# Editing a minibinder against a FlgN family protein

Target, a FlgN family protein from Caldalkalibacillus: METHRELLQRLYAETCRIREQLARVHEDMNRNDPAVVEQLQAAVEARGHTIAKLQNLQQEGSLAWTGEEKELLARLREWEPELNERLRSLYTAFARQLQKLNQGKQAAHKYQQPYAAIYTDGTYIDKRK

Starting binder, 63 residues: MKETPEERFRRQFIILFFAIVYSEYDLALLKALEDDDDDDDDEIEELRARYERVKRAFKEQLS

Modelled complex:
């Protein structure tokens, strides 16, 4: 049975890996090798399993953080918004490219948040480059 | 046999959406691990439901 300290150390390593893999994803979808994006998915999923194990320990009431472990958690919490910001930037860029490919706001609406309304017409500005 | 450009782009977009859903859920869990504040439970449960729905969709591809 893994200790919470071992799980936290793995979580830290997995977060670093996600940061590395995310840096390899290009905003231009034509430039992304399928393996690059699939590696990102695998890294995110692996970390999710580690977090779920920590949550289970917390729910069982067996989890007590040391000061050092709290500092590590704080670093992870600081990094997550940076990861999320990059993911959302890529999401916006990918959504624009899909919208142009499908030539319609309906296709983009399937995959996008309400921000699609800002870009729905993709009008003369996109054609001017 | 070969993926069309649309299929390749759609796959990348779906994977990225999955990563965002994971990231939002993971952040909420990271905060809960240290804070133990019950007021966040409804938000965490909503995010968990979204996460489980996405996770199931991808697991069906593996099965």
């Amino acid at each position: 049975m893994e200790t919470h300290r071992e799980l936290l150390q793995r979580l830290y390593a997995e977060t670093c890996r996600i940061r590395e893999q995310l840096a390899r994803v290009h905003e231009d979808m034509n430039r992304n090798d399928p393996a690059v994006v699939e590696q990102l998915q695998a890294a995110v999923e692996a970390r999710g399993h580690t977090i779920a194990k920590l949550q289970n320990l917390q729910q069982e009431g067996s989890l007590a953080w040391t000061g050092e472990e709290k500092e590590l958690l704080a670093r992870l919490r600081e990094w997550e918004p940076e990861l999320n910001e990059r993911l959302r930037s890529l999401y916006t860029a990918f959504a624009r490219q899909l919208q142009k490919l499908n030539q319609g706001k309906q296709a983009a609406h399937k995959y996008q948040q309400p921000y699609a309304a800002i870009y729905t017409d993709g009008t003369y500005i996109d054609k001017r480059k | 046999m070969k993926e069309t450009p649309e299929e390749r782009f759609r796959r990348q977009f779906i994977i990225l959406f999955f990563a965002i859903v994971y990231s939002e859920y993971d952040l909420a869990l990271l905060k809960a691990l240290e804070d133990d504040d019950d007021d966040d439970d409804d938000e965490i449960e909503e995010l968990r439901a979204r996460y489980e729905r996405v996770k199931r969709a991808f697991k069906e591809q593996l099965s």

The site is largely helical. The binder's first helix runs from target L98 and L101, across a hydrophobic patch formed by L87, L90, Y91 and F94, past charged R47 and E80, to W65 and R77. Its second helix touches target Q41. All structures and binding outcomes here come from computation, and none has been tested by experiment.

Each candidate edits the incumbent, the best binder so far. Edits always name binder residues.

## Candidate 1

What does I15→N/L29→I do to the starting binder?

Prediction: Affinity is predicted to be higher, and both edits carry forward. Binder N15 stays against target V37 and Q41 and also reaches E38, a reasonable neighbour for a polar amide. Binder I29 meets target I51 and Q55, as leucine does. Neither edit can be credited separately.

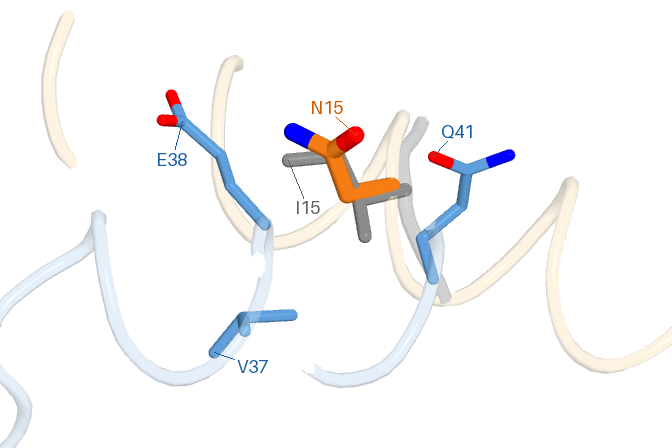
I15→N, with the old side chain gray, the new one orange, and target V37, E38 and Q41 blue. In every panel, a dashed line is a polar contact in that particular model; the description keeps to bonds found in a majority of the models.

## Candidate 2

How does L16→I/D26→Q compare with the incumbent?

Prediction: Computed affinity is higher, making this the new incumbent. Binder D26 forms a salt bridge with target R47 but lies near the like charge of E80. Neutral Q26 hydrogen-bonds to target R47 and the V44 backbone, plausibly keeping a polar link without the repulsion. Binder I16 remains in the hydrophobic patch, though it loses target L87.

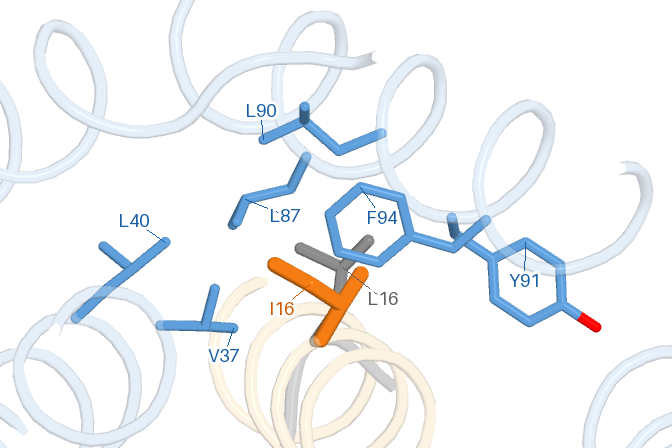
L16→I among target L87, L90, Y91 and F94.

## Candidate 3

What follows from E6→D/R10→Y, early in the first helix?

Prediction: Modelled affinity is about the same, so the incumbent stays. Binder D6 keeps target L101 and pairs with K105. Binder Y10 keeps target Y111 and adds a hydrogen bond to Y115. These additions bring no clear net benefit, and binder F9 loses touch with target L98.

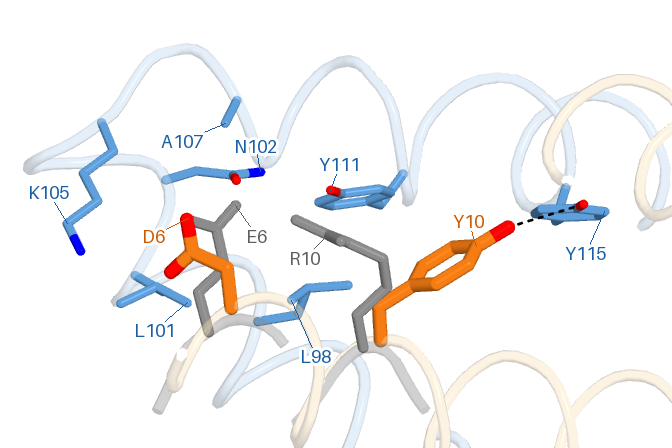
E6→D/R10→Y near target L101, K105, Y111 and Y115.

## Candidate 4

How does I29→Q/V54→I/Q61→I, spanning both helices, fare?

Prediction: Expected affinity is lower, and the edits are dropped. Binder Q29 adds a hydrogen bond to target Q55, binder I54 settles against target I118, and binder I61 has no lasting partner. A polar amide may suit target I51 less well than isoleucine does, but the contacts do not clearly explain the decline.

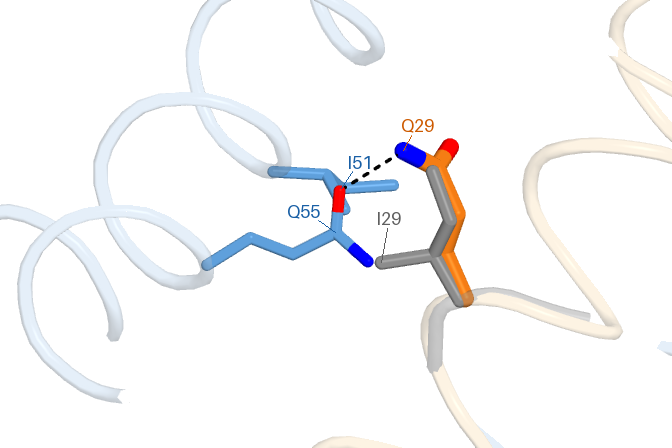
I29→Q beside target I51 and Q55.

## Candidate 5

What is the effect of Q26→E/D36→M?

Prediction: This candidate has lower predicted affinity and is set aside. Binder E26 makes a salt bridge with target R47 but gives up glutamine's hydrogen bond to the V44 backbone. Binder position 36, in a loop, only grazes the target either way. Together with candidate 2, this suggests that position 26 prefers a neutral amide to an acid.

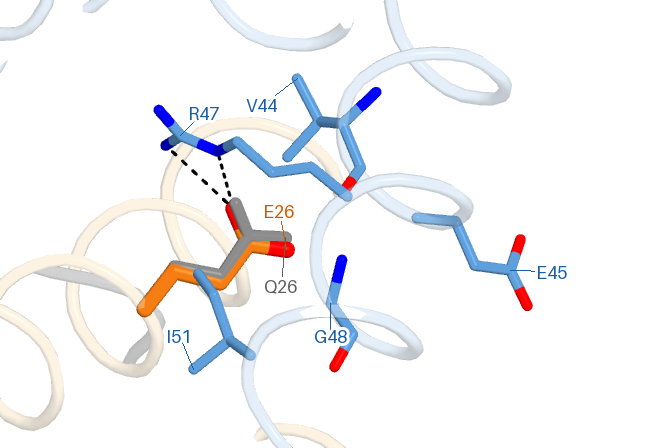
Q26→E with target V44, R47, G48 and I51.

## Candidate 6

Where does R11→K/Q12→L/F13→W leave the binder?

Prediction: Computed affinity is lower, and the incumbent stands. Binder K11 lacks arginine's salt bridge to target E38. Binder L12 cannot make glutamine's hydrogen bonds to target N32 and the M29 backbone. The larger ring of binder W13 finds only the partners phenylalanine already has. The lost polar links are a plausible cause.

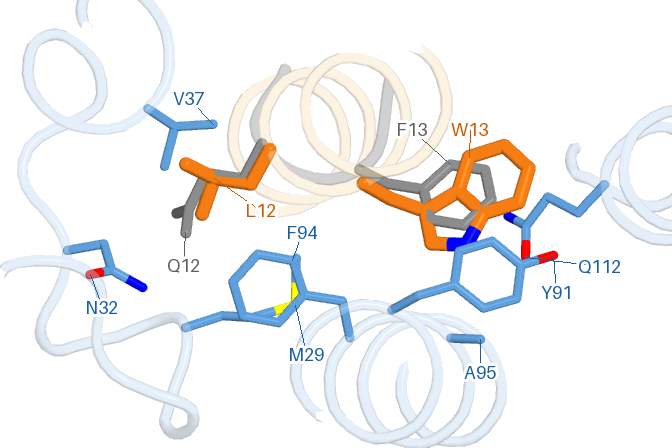
Q12→L/F13→W near target M29, N32, V37, Y91 and F94.

## Candidate 7

What happens with F18→Y/S23→A/E34→A?

Prediction: Modelled affinity is higher, and all three edits are kept. Binder Y18 retains target Q41, and its added hydroxyl suits a new hydrogen bond to E45. Binder A23 gives up a hydrogen bond to target N84, while binder A34 trades a salt bridge with target R77 for simple contact. The new bond, alanine's preference for helices, or both may outweigh those losses.

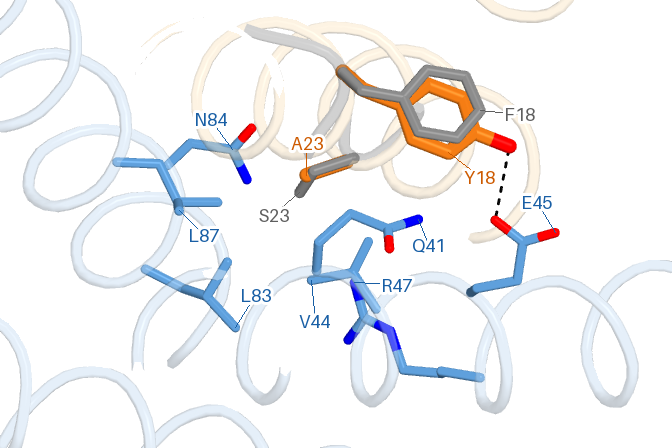
F18→Y/S23→A with target Q41, V44, E45, N84 and L87.

## Candidate 8

Does F9→W/L33→V change the predicted affinity?

Prediction: It stays roughly level, and neither edit is adopted. Binder W9 hydrogen-bonds to target N30 but loses Q97 and L101. At the far end of the helix, binder V33 keeps its backbone hydrogen bond to target W65 and adds packing against L63 and W65. Gains and losses may cancel.

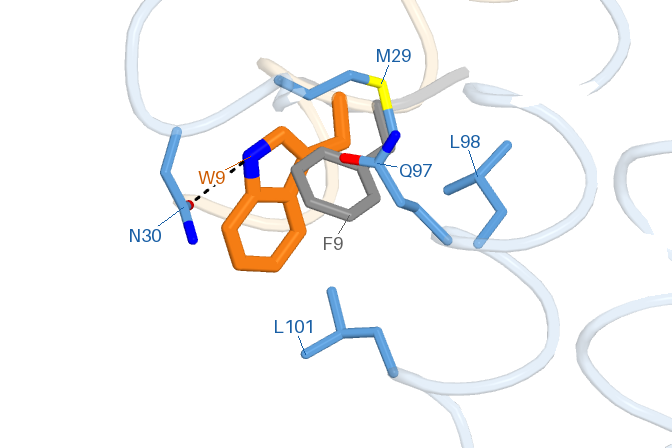
F9→W among target M29, N30, Q97, L98 and L101.

## Candidate 9

What comes of N15→I/L33→V?

Prediction: Higher computed affinity makes this the incumbent. Binder position 15 returns to isoleucine, keeping target V37 and Q41 while releasing E38. Binder V33 again nestles among target L54, Q58, L63 and W65, a mostly nonpolar setting suited to valine. The reversal suggests that asparagine is not essential to candidate 1's gain, though neither comparison isolates it.

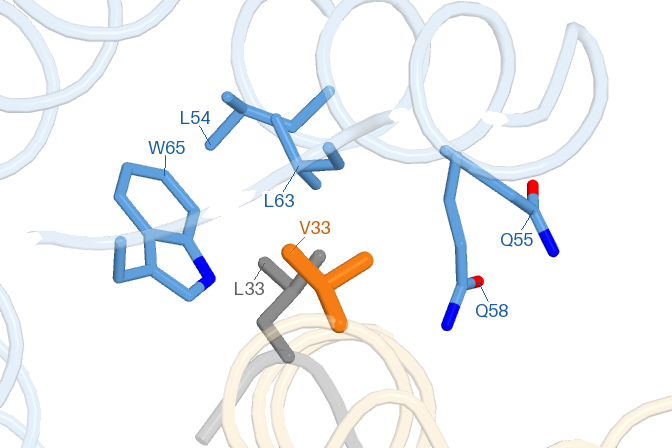
L33→V beside target L54, Q58, L63 and W65.

## Candidate 10

How does F9→W/F17→L compare?

Prediction: Affinity is expected to be lower, so both edits are discarded. Binder W9 gains target Q97 and a hydrogen bond to N30. Binder L17 keeps target Y91 but exchanges Y119 for Y115, and binder I16 loses target L87. Removing an aromatic ring from among these tyrosines may cost something in this combination.

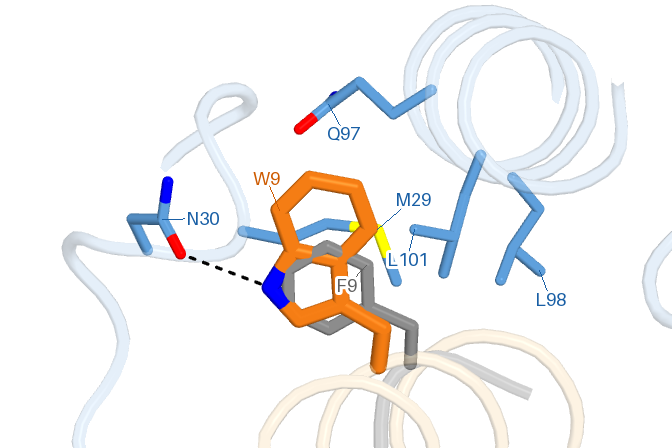
F9→W near target M29, N30, Q97 and L98.

## Candidate 11

What does Y22→T/L30→D/A34→V do?

Prediction: Modelled affinity is far lower, and the incumbent remains. Binder Y22 spans target V44, E45 and G48, whereas the small threonine reaches only V44. Binder D30 pairs with target R47 but brings negative charge close to E80. Binder V34 keeps target L73. Lost ring packing and charge repulsion are both plausible causes, although the binder also shifts on the target, which complicates the reading.

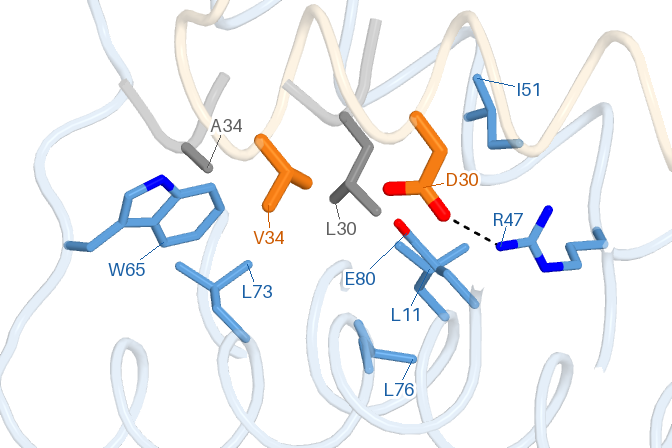
L30→D/A34→V with target R47, L73, L76 and E80.

## Candidate 12

What is the outcome of E6→R/E24→I?

Prediction: The pair gives lower predicted affinity and is not kept. Binder E6 touches target L101, pairs with K105 and hydrogen-bonds to Y111, while arginine holds none of these. Binder position 24, previously marginal, now presses isoleucine against target L87, R88 and Y91. The binder sits differently, and its R11 loses the salt bridge to target E38. The new packing may come at the expense of the wider fit.

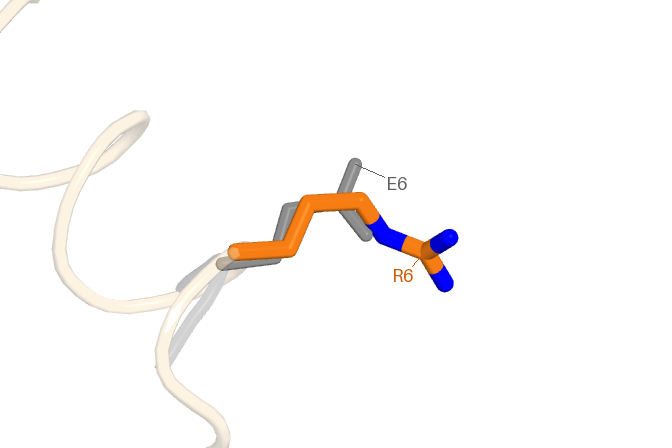
E6→R with the old binder laid onto the new pose, and no target residue near enough to draw.

## Candidate 13

And what of E6→R/A34→E?

Prediction: Computed affinity is essentially unchanged, as is the incumbent. Here binder R6 stays against target L101 and hydrogen-bonds to N102, replacing the links to K105 and Y111. Binder E34 restores the salt bridge to target R77. Arginine at position 6 can therefore be tolerated, which casts suspicion on E24→I in candidate 12, unless the restored bridge masks a cost.

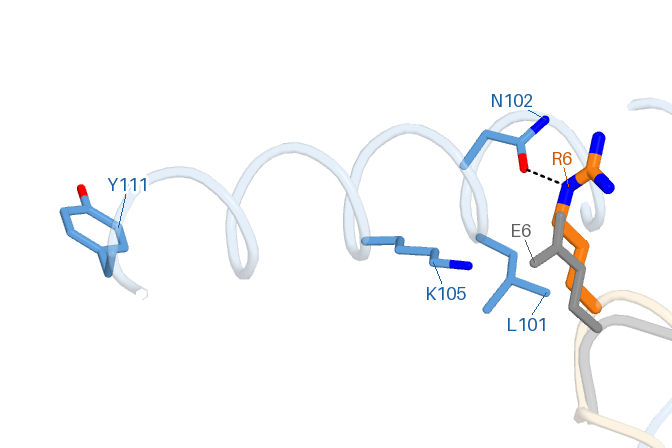
E6→R near target L101, N102, K105 and Y111.

## Candidate 14

How does the binder respond to F13→K/F17→L/F58→K?

Prediction: Expected affinity is comparable, so nothing carries forward. Binder K13 keeps target Y91 and A95 but loses F94, L98 and Y115. Binder L17 retains only target Y91. On the second helix, K58 leaves target Y115 and I118 to hydrogen-bond with Q41. The contacts do not readily explain why removing three rings costs so little.

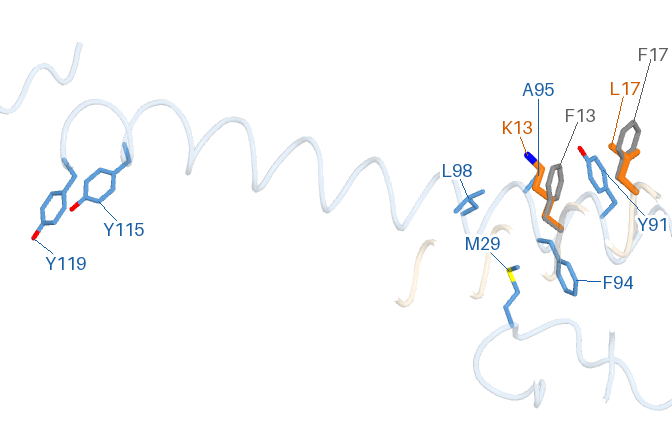
F13→K/F17→L among target Y91, F94, A95, L98, Y115 and Y119.

## Candidate 15

What results from F9→W/F58→K?

Prediction: There is little change in modelled affinity, and the incumbent holds. Binder W9 adds target Q97, L101 and a hydrogen bond to N30. Binder K58 again swaps packing with target Y115 and I118 for a hydrogen bond to Q41. Tryptophan at position 9 bonds to target N30 in all three pairings, yet none improves the design.

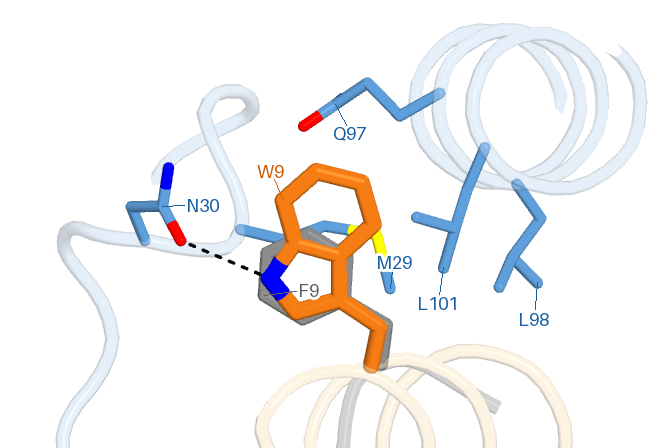
F9→W alongside target M29, N30, Q97, L98 and L101.

## Candidate 16

How does Y18→A/A32→L/R50→E fare?

Prediction: It is passed over, with lower computed affinity. Binder A18 loses tyrosine's contacts with target Q41 and E45, including the hydrogen bond. Binder L32 touches target Q58, but the backbone hydrogen bond there disappears. On the second helix, E50 gains a hydrogen bond to target Y124, apparently too little to compensate.

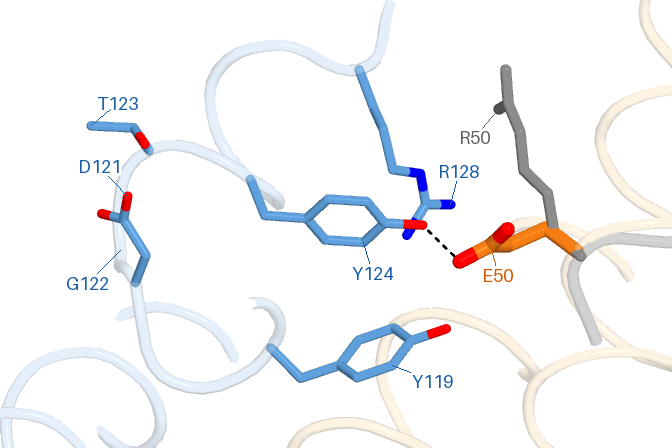
R50→E near target G122, Y124 and R128.

## Candidate 17

What follows from F13→K/Y22→L/R50→N?

Prediction: Affinity is predicted to be far lower, and the edits are dropped. Binder L22 reaches only target V44, and nearby binder Q26 loses its hydrogen bond to that residue's backbone. Binder K13 sheds target L98 and Y115, while binder N50 has no stable partner. Since K13 is tolerated in candidate 14 and R50 hardly meets the target, losing Y22 is the likeliest cause, echoing candidate 11.

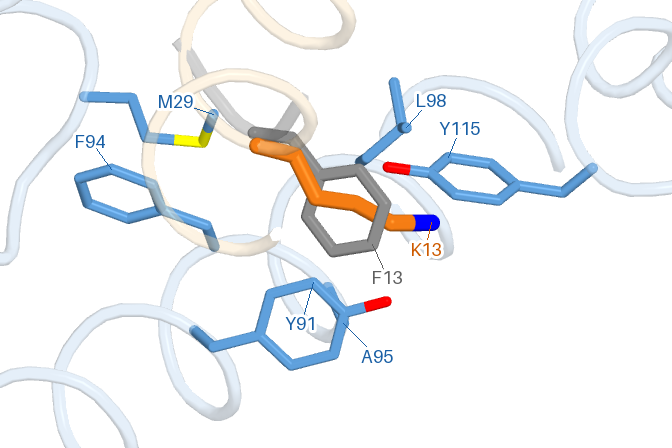
F13→K with target Y91, F94, A95, L98 and Y115.

## Candidate 18

What does F13→K/L27→E do?

Prediction: Modelled affinity is much the same, leaving the incumbent in place. Binder K13 keeps only target Y91 and A95, perhaps through the nonpolar stretch of its side chain. Binder E27 sits near the like charge of target E80 but gains a hydrogen bond to N84, which may offset the repulsion.

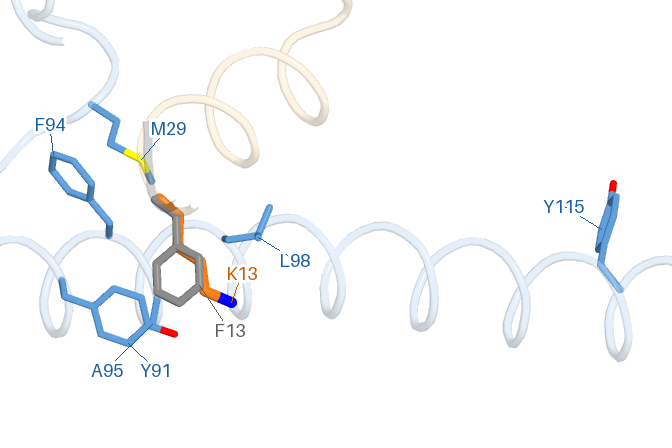
F13→K beside target Y91, F94, A95 and L98.

## What this target wants from a binder

The best design is candidate 9, with far higher predicted affinity than the start. It carries L16→I/F18→Y/S23→A/D26→Q/L29→I/L33→V/E34→A.

Final binder: MKETPEERFRRQFIIIFYAIVYAEYQLAILKAVADDDDDDDDEIEELRARYERVKRAFKEQLS

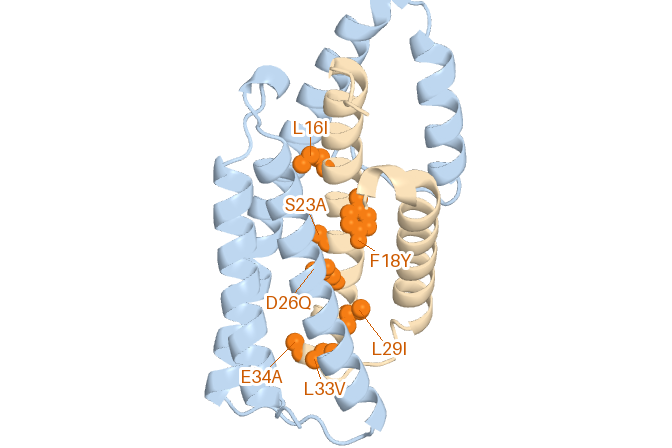
The final complex, with the target pale blue, the binder pale orange, and side chains that differ from the start as orange spheres.

The predictions favor an interface carried by the binder's first helix, although every preference is inferred from edits made in groups. The strongest case is for a broad aromatic side chain at binder position 22, lying across target V44, E45 and G48. On either side, they favor tyrosine at 18, bonding to target E45, and neutral glutamine at 26, bonding to target R47 and the V44 backbone.

Around this centre, the favored design places binder I16 and I20 in the hydrophobic patch, I29 against target I51, and binder V33 beside target L63 and W65. It also keeps the polar links from binder R11 and Q12 to target E38, N32 and M29. Binder positions 9, 13, 34 and 58 appear more forgiving.

The predictions argue against shrinking the binder's rings at 18 and 22, and against acids at 26 or 30, even when they pair with target R47. Leucine at 12 and isoleucine at 24 also deserve caution. An added hydrogen bond or salt bridge often fails to raise predicted affinity, so weigh each against the contacts it displaces.